Scientist: The target is an anti-sigma regulatory factor (Ser/Thr protein kinase) from Pseudonocardia: MDTGNETRSAALHWHLPPAPAAVGLVRRRLDAALRERDVPDEAHEAVLLVANELAANAVEHGEGSVDVDATFSDGSVRIAVRDASADPPRLRSPSPSSLRGRGLLVVDSLATRWNWSTDGAGKTVWAEVPTDRALDGAAQRP

The starting antibody Fv, with VH and VL each numbered sequentially, is: VH: EVKLVESGPELKKPGETVKISCKASGFTFTAYFINWVKQAPGKGLKWMGWIDTKTGKPTYADDFKGRFAFSLETSASTAYLQINNLKNEDTATYFCARPPGGRGAGEYWGQGTTLTVSS VL: DIVMTQAPATLSVTPGDRVSLSCRASQSIDIMVYWYQQKSHESPRLLLKYAFIPMSGIPSRFSGSGSGSDFTLTINSVEPEDVGMYYCQNIYSLPRTFGGGTKLEIK

Co-folded model of the target and the binder:
């Protein structure tokens, strides 16, 4: 087994406790994977922002452990975050005291597509983010 | 510039088949769902479904399960709507659309393809 | 399926009027509603995402409000070019149903 391959693999998986520290860990691991792939700065930042908001949503609103998958393909990465809550993610009007509604609106602005699904035991919220801005030119604007 | 250009108007008889094209440009075709929307003359918008351009998997609203088929020609950045066994009630304008940020029917719309089905 | 009910079916106004168009969902859908304008013989135009977020280039006279099951599109001062159909769309779940539309016309 090659720990060096973990960041070069097309698919990465992390199983994390439902704690705020998990968000930082996801960011650090994705940061390393994006650097290894020489992802351009703007796309790099967008991926990290999206991953941060998805992970934070799972920690703040979810239950049980948090599973994160990052799948790289054809100029994009799919970030999927699973938690044990079957409740749909909240996307309510931003409130003065809450950032979670704003967080998923940030995902909406940076992802080319995103959605969620449930399987009765939990929910997965996923987003696809471009990693090669040059291929789409001006078509992809956050 | 994001563009969706649909094929031209169709005049058909009941029982025939039509295939409407939607050619995309200005964006990564496989990064977005393509939606299809029907508008019968004088009527509102009706969501028909969408196709996942990465996998080719279509999703249809209940009223469009059957005679309707979505497909792709990914190498040509083109989505297709096929309607088999045409009926007079299929007379409508058909739009293709690309949604914003991954949800909804569309931020960018084709110009619409007018289909007339008459005896 | 989520049913989106729009009211009124037709709204006749004078330029300069403040108008409100109603959209009701058959269940709570948070802010998961898009609003569209469609002028005669044109493709629809996305006005607002998520009940209240304007798309780039949308005039400031258009605004939206609501969450849960009741949503409102407001035009503060109607202009003649605003004539057309207005649709809301459920984006909470599949199918992505549209409302029946509200026709805005000038008296």
């Amino acid at each position: 087994m090659d720990t060096g391959n973990e960041t070069r693999s097309a698919a990465l998986h992390w199983h994390l406790p439902p704690a705020p520290a998990a968000v930082g860990l996801v960011r650090r691991r994705l940061d390393a994977a994006l650097r290894e792939r020489d992802v351009p700065d703007e796309a790099h930042e967008a991926v990290l922002l999206v991953a941060n908001e998805l992970a934070a949503n799972a920690v703040e609103h979810g239950e049980g452990s948090v599973d994160v998958d990052a799948t790289f393909s054809d100029g994009s990465v799919r970030i999927a975050v699973r938690d044990a809550s079957a409740d749909p993610p909240r996307l309510r009007s931003p409130s003065p005291s809450s950032l979670r509604g704003r967080g998923l609106l940030v995902v909406d602005s940076l992802a080319t597509r995103w959605n969620w699904s449930t399987d009765g035991a939990g929910k997965t919220v996923w987003a696809e983010v471009p990693t090669d801005r040059a291929l789409d030119g001006a078509a992809q604007r956050p | 510039e994001v563009k969706l250009v649909e094929s031209g108007p169709e005049l058909k008889k009941p029982g025939e088949t039509v295939k409407i094209s939607c050619k995309a440009s200005g964006f990564t075709f496989t990064a977005y769902f393509i939606n299809w929307v029907k508008q019968a003359p004088g009527k509102g918008l009706k969501w028909m479904g969408w196709i996942d351009t990465k996998t080719g998997k279509p999703t249809y609203a209940d009223d469009f399960k059957g005679r309707f088929a979505f497909s792709l020609e990914t190498s040509a950045s083109t989505a297709y709507l096929q309607i088999n066994n045409l009926k007079n009630e299929d007379t409508a304008t058909y739009f293709c659309a690309r949604p914003p940020g991954g949800r909804g029917a569309g931020e960018y719309w084709g110009q619409g393809t007018t289909l007339t089905v008459s005896s | 399926d989520i049913v989106m009910t729009q009211a009124p079916a037709t709204l006749s106004v004078t330029p300069g009027d403040r108008v409100s168009l109603s959209c009701r969902a058959s269940q709570s859908i948070d802010i998961m509603v898009y609003w569209y304008q469609q002028k005669s013989h044109e493709s629809p135009r996305l006005l607002l995402k998520y009940a209240f977020i304007p798309m780039s280039g949308i005039p400031s006279r258009f605004s939206g409000s609501g969450s849960g099951s009741d949503f409102t599109l407001t035009i503060n001062s109607v202009e003649p070019e605003d004539v057309g159909m207005y649709y809301c769309q459920n984006i909470y779940s599949l199918p992505r149903t549209f409302g029946g539309g509200t026709k805005l016309e000038i008296k």

Colleague: Every structure and binding effect we discuss is computed rather than measured.

Scientist: What happens with VH p.Phe27Ser/p.Gly101Asn?

Colleague: The variant underperforms the starting design in silico. VH Phe27, in CDR-H1, only grazes target Asp136, while VH Gly101, in CDR-H3, lies lightly against target Asp108 and the stretch from Ala111 to Trp114. The variant has no reliable pose, so neither replacement can be singled out. The starting design remains the parent.

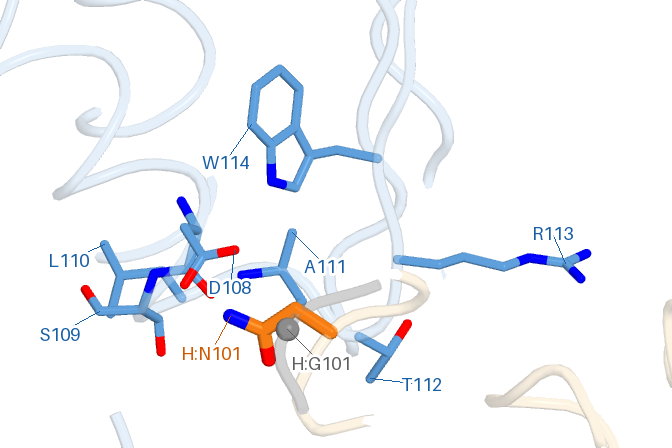
VH p.Gly101Asn, overlaid on the parent's pose near target Asp108 to Trp114, with the old side chain gray, the new one orange and target residues blue. Here and below, any dashes link polar atoms that lie close in one sampled model; the description keeps to bonds found in a majority of the models.

Scientist: How about VL p.Met32Gln/p.Leu94Gln?

Colleague: This one is more likely to bind, by the model, and becomes the parent. In CDR-L1, VL Met32 packs against target Leu91 and Trp116, whereas Gln keeps only Leu91. VL position 94, in CDR-L3, has no steady contact either way. The gains appear elsewhere: VH Phe33 meets target Trp126, and VH Gly101 forms a backbone-to-backbone hydrogen bond with target Trp114. The benefit may therefore be indirect.

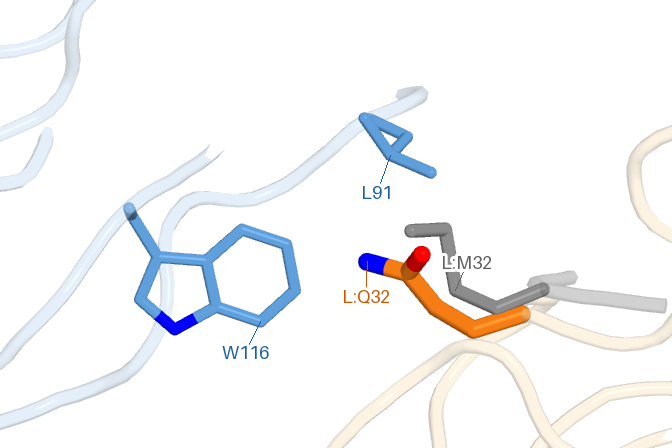
VL p.Met32Gln beside target Leu91 and Trp116.

Scientist: And VL p.Ser56Asn/p.Arg96Leu?

Colleague: It underperforms in silico, so the parent stays. VL position 56, in CDR-L2, makes no lasting contact as Ser or Asn. VL Arg96, in CDR-L3, brushes target Asn115, and Leu loses that touch. The pose shifts, costing VH Ala31 its backbone hydrogen bond to target Thr112 and VH Arg103 its packing against target Trp114. Residues with little direct contact may still help position the loops.

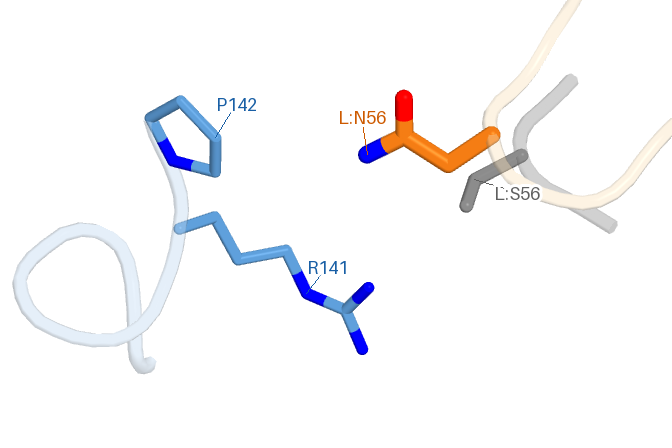
VL p.Ser56Asn with target Arg141 and Pro142.

Scientist: What do VH p.Pro100Tyr/p.Arg103Phe do in CDR-H3?

Colleague: By the model, the variant is far less likely to bind. VH Arg103 rests against target Trp114 and hydrogen-bonds to Asn115. Phe packs against both, but its side chain cannot make that bond. VH Pro100 skims target Asp108, and Tyr adds only a faint touch on target Arg141. The cost could come from the missing bond, from losing proline's restraint on the loop, or both.

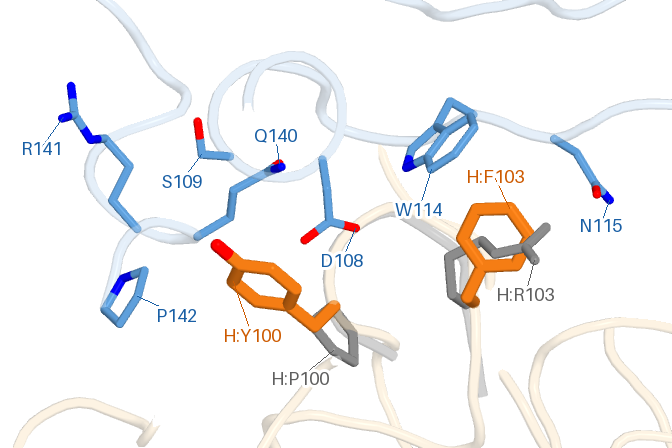
VH p.Pro100Tyr/p.Arg103Phe with target Asp108, Trp114, Asn115 and Arg141.

Scientist: Suppose we take VH p.Tyr32Asn/p.Gly102Asp.

Colleague: That underperforms badly in silico. In the parent, VH Tyr32 of CDR-H1 lies against target Thr112 and hydrogen-bonds to Arg141, while VH Gly102 of CDR-H3 just touches target Thr112 and Arg113. The variant cannot be placed with confidence. Asn gives up the ring, and Asp adds bulk and charge where there was no side chain, so either could matter.

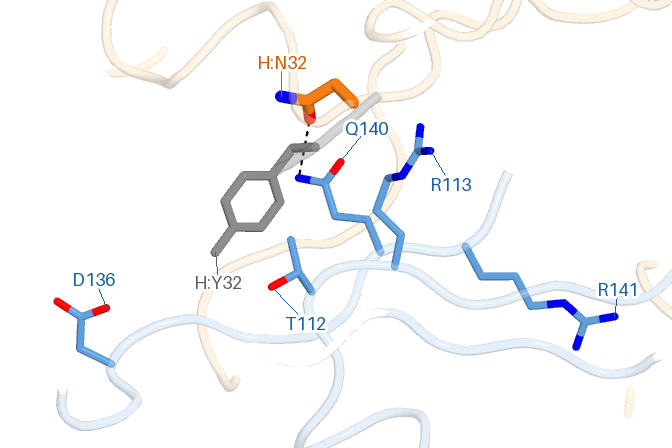
VH p.Tyr32Asn near target Thr112, Arg113 and Arg141.

Scientist: What about VH p.Tyr32Phe/p.Thr53Leu?

Colleague: Binding is again much less likely, by the model, and no dependable pose emerges. Phe keeps the ring of VH Tyr32 but lacks the hydroxyl for bonding to target Arg141. Leu puts a larger, nonpolar group in CDR-H2, where VH Thr53 grazes target Arg113. With both changed, this does not show that the hydroxyl is essential.

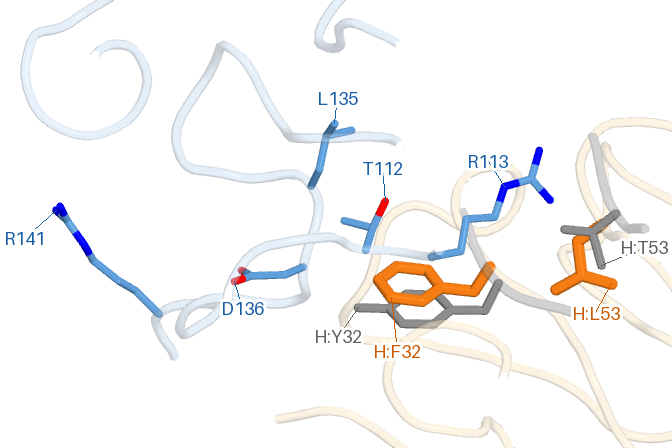
VH p.Tyr32Phe/p.Thr53Leu with target Thr112, Arg113 and Arg141.

Scientist: How does VH p.Thr28Phe/VL p.Tyr50Leu fare?

Colleague: It underperforms the parent in silico. VL Tyr50, in CDR-L2, packs against target Leu91, Leu105 and Asp108 and hydrogen-bonds to that aspartate. Leu retains only the packing on Asp108. The pose moves, and VL Ile53 loses target Leu105. VH Phe28, in CDR-H1, reaches target Ala134 and Leu135, where Thr had no steady contact, but this apparently cannot offset the losses along the target's helix.

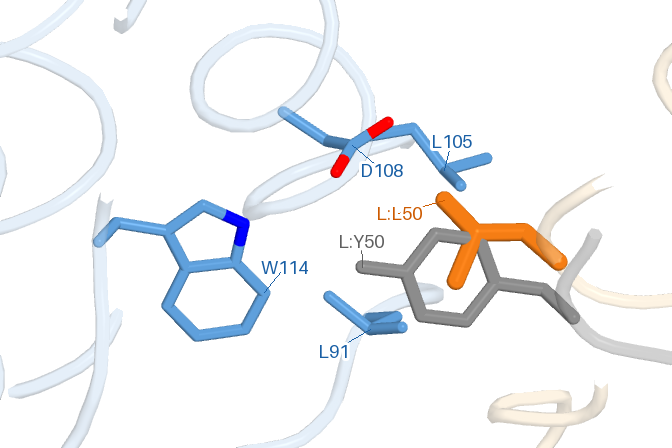
VL p.Tyr50Leu with target Leu91, Leu105, Asp108 and Trp114.

Scientist: And VH p.Ala31Ile/VL p.Arg96Gln?

Colleague: The model makes it far less likely to bind. VH Ala31, in CDR-H1, sits against target Thr112 and bonds to it through its own backbone, and VL Arg96 lightly touches target Asn115. No trustworthy pose is found for the variant. Branched Ile may fit poorly there, although both variants that remove VL Arg96 have lost ground.

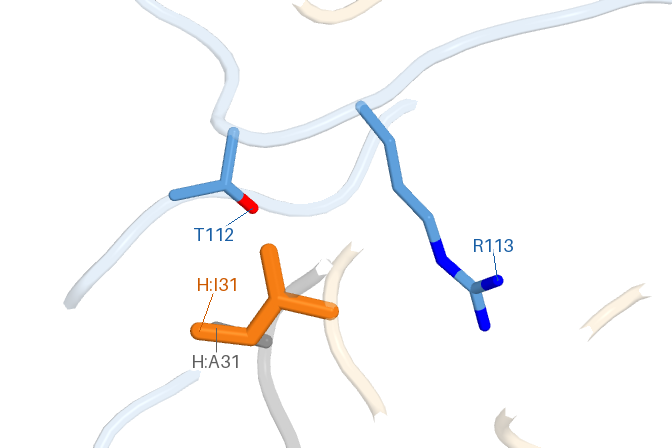
VH p.Ala31Ile beside target Thr112 and Arg113.

Scientist: What comes of VH p.Tyr32Gln/p.Gly101His?

Colleague: It outperforms in silico and is the new parent. VH His101 keeps glycine's backbone bond to target Trp114, packs against target Asp108, and hydrogen-bonds to the backbone of Asp108 and Ala111. Its polar ring seems suited to this junction between helix and strand. VH Gln32 trades tyrosine's contacts with target Thr112 and Arg141 for a backbone hydrogen bond to Arg113.

Scientist: So those positions can change after all?

Colleague: Yes, at least in this combination. The pose also shifts: VL Gln32 bonds to the backbone of target Pro89, and VL Arg96 to target Asn115. VH Ala31 loses its hold on target Thr112, while VH Lys54 escapes the like charge of target Arg113. The credit cannot be divided between the replacements.

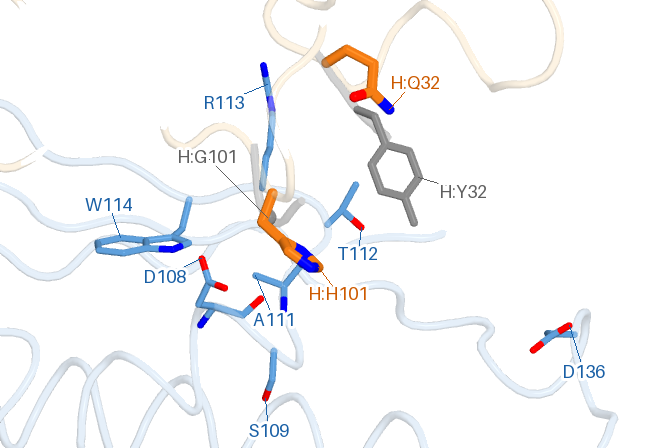
VH p.Tyr32Gln/p.Gly101His with target Asp108, Ala111, Thr112, Arg113 and Trp114.

Scientist: What about VH p.Ala31Lys/VL p.Pro95Thr?

Colleague: The variant is more likely to bind, by the model, and both replacements carry forward. VH Ala31 now only brushes target Thr112 and Arg113, whereas long, flexible Lys reaches target Ser76 and the backbone of Asp74 with hydrogen bonds. VL position 95, in CDR-L3, has no steady contact before or after, but neighboring VL Gln94 gains a bond to the backbone of target Trp116. Removing proline may let that loop adjust.

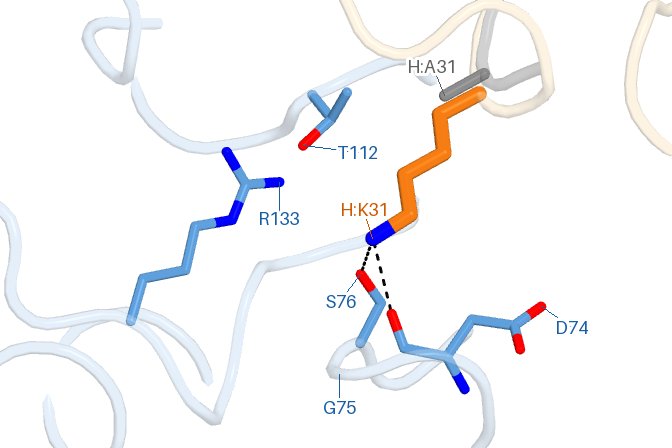
VH p.Ala31Lys with target Asp74, Gly75, Ser76 and Thr112.

Scientist: How does VL p.Tyr50Phe/p.Gln94Arg compare?

Colleague: It heavily underperforms in silico, leaving the parent unchanged. VL Phe50 preserves the packing against target Leu91, Leu105 and Asp108 but loses the hydrogen bond to Asp108. VL Arg94 only skims target Trp116 and Ser117, where Gln packed against Trp116 and bonded to its backbone. The pose shifts too. Either lost bond could contribute.

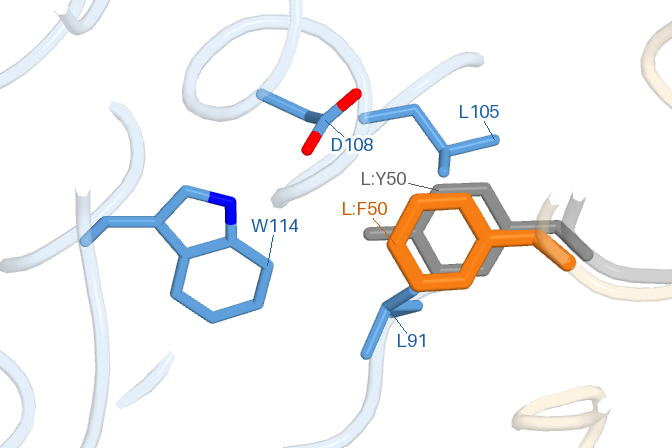
VL p.Tyr50Phe with target Leu91, Leu105, Asp108 and Trp114.

Scientist: And VH p.Gly102Ile/VL p.Ile31Val?

Colleague: Much less likely to bind, by the model. VL Ile31, in CDR-L1, packs against target Leu91, Arg92 and Leu105, while shorter Val merely grazes target Ser93, Pro94 and Leu104. VH Ile102 leans on target Asp108 and Ser109, where Gly lay lightly along Thr112 to Trp114. In the shifted pose, VH Lys31 swaps its bonds to target Asp74 and Ser76 for packing on Thr112, and VH His101 loses its bond to the target Asp108 backbone. As with Asp earlier, a side chain at VH position 102 may disturb the loop.

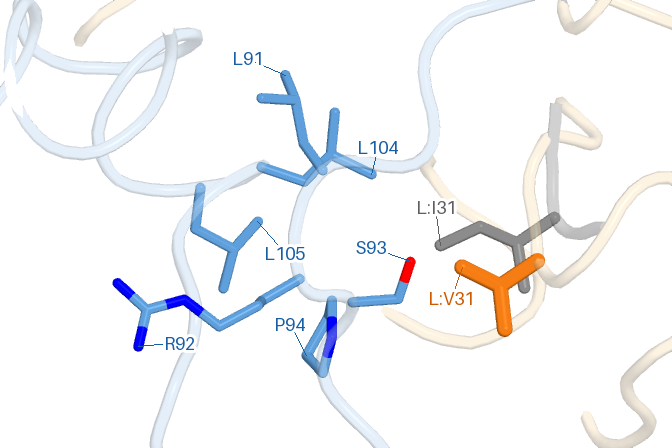
VL p.Ile31Val with target Leu91 to Pro94, Leu104 and Leu105.

Scientist: What happens with VH p.Asp52Gln/p.Pro100Arg?

Colleague: In silico it underperforms by a wide margin. VH Asp52, in CDR-H2, forms a salt bridge with target Arg113, which neutral Gln cannot reproduce. Arg also replaces the rigid VH Pro100 near target Asp108. The variant's pose is too uncertain to show which matters more.

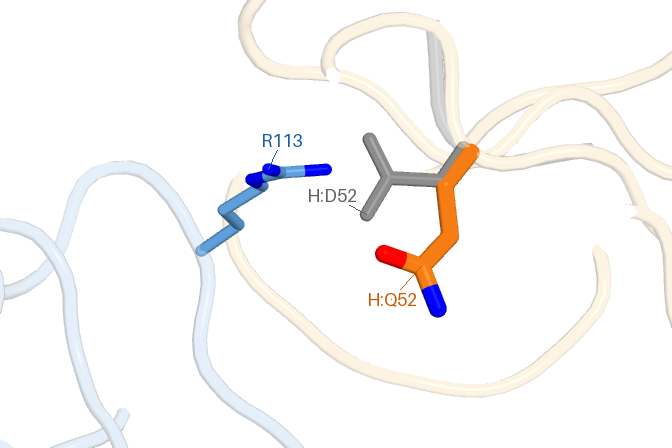
VH p.Asp52Gln, overlaid on the parent's pose beside target Arg113.

Scientist: And VH p.Asp52Gly/VL p.Ser93Asp?

Colleague: This too is far less likely to bind, by the model, with no reliable pose. Gly removes the acid facing target Arg113, and Asp adds charge in CDR-L3, where VL Ser93 just touches target Trp116. Both variants lacking VH Asp52 fare poorly, suggesting that the salt bridge matters, though neither isolates it.

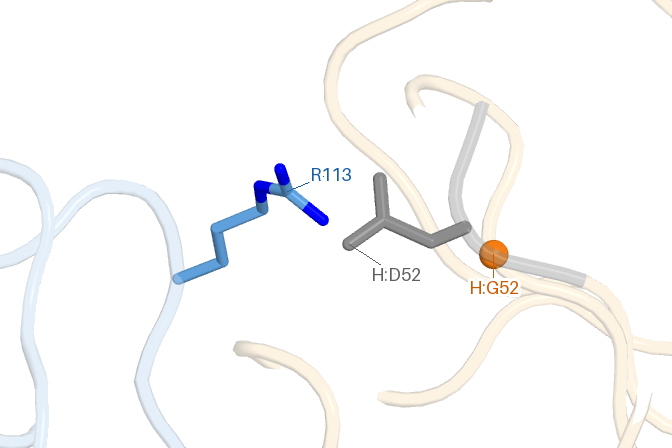
VH p.Asp52Gly beside target Arg113.

Scientist: What about VH p.Arg103Asn/VL p.Tyr92Phe?

Colleague: It greatly underperforms in silico. VH Asn103 still packs against target Trp114 and bonds to its backbone, but arginine's bond to target Asn115 is gone. In CDR-L3, VL Phe92 keeps target Pro88, loses Arg90 and gains a backbone bond to Trp116. VH His101 also gains a bond to the target Thr112 backbone. These mixed changes do not readily explain so large a drop, although the earlier Phe at VH position 103 also lost the Asn115 bond.

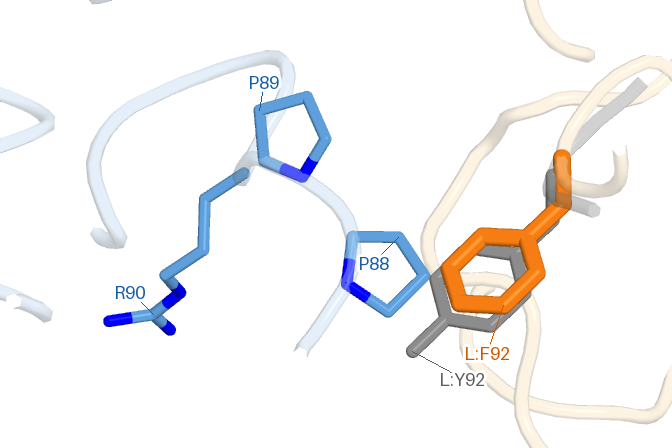
VL p.Tyr92Phe with target Pro88, Pro89 and Arg90.

Scientist: Which design is best overall?

Colleague: The current parent, carrying VH p.Ala31Lys/p.Tyr32Gln/p.Gly101His and VL p.Met32Gln/p.Leu94Gln/p.Pro95Thr. It has a confidently predicted interface and far outperforms the starting design in silico. Its sequence is: VH: EVKLVESGPELKKPGETVKISCKASGFTFTKQFINWVKQAPGKGLKWMGWIDTKTGKPTYADDFKGRFAFSLETSASTAYLQINNLKNEDTATYFCARPPHGRGAGEYWGQGTTLTVSS VL: DIVMTQAPATLSVTPGDRVSLSCRASQSIDIQVYWYQQKSHESPRLLLKYAFIPMSGIPSRFSGSGSGSDFTLTINSVEPEDVGMYYCQNIYSQTRTFGGGTKLEIK

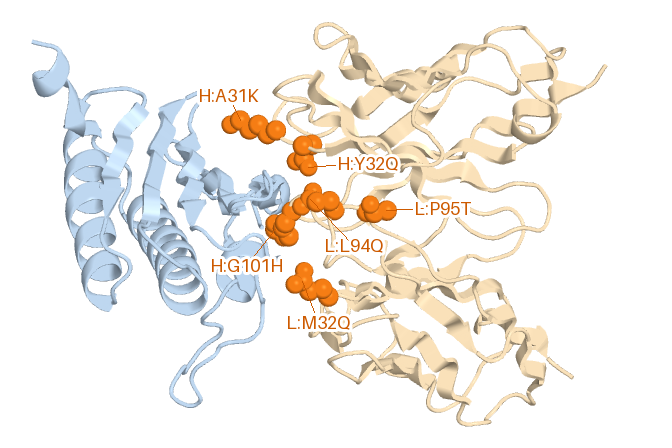
The final complex, with the target pale blue, the binder pale orange and side chains that differ from the start as orange spheres.

Scientist: So what does this target want from a binder?

Colleague: The predictions favor matched charges and well-placed hydrogen bonds around some nonpolar packing. On the target's strands, Arg113 takes an acid, VH Asp52, and an aromatic ring, VH Phe33, while Glu128 pairs with VH Lys54. Target Trp114 and Asn115 suit the long, polar VH Arg103, with VL Arg96 also bonding to Asn115. Target Asp108 is met by VL Lys49, VL Tyr50 and VH His101, and target Leu91 and Leu105 by VL Ile31 and the VL Tyr50 ring. Polar side chains that reach the target's backbone are also favored: VH Lys31 at Asp74, VL Gln32 at Pro89 and VL Gln94 at Trp116.

The predictions argue against removing VH Asp52, VH Arg103, VL Arg96 or the VL Tyr50 hydroxyl, and against replacing VH Pro100 or Gly102. Since every variant pairs replacements, each of these preferences remains an inference.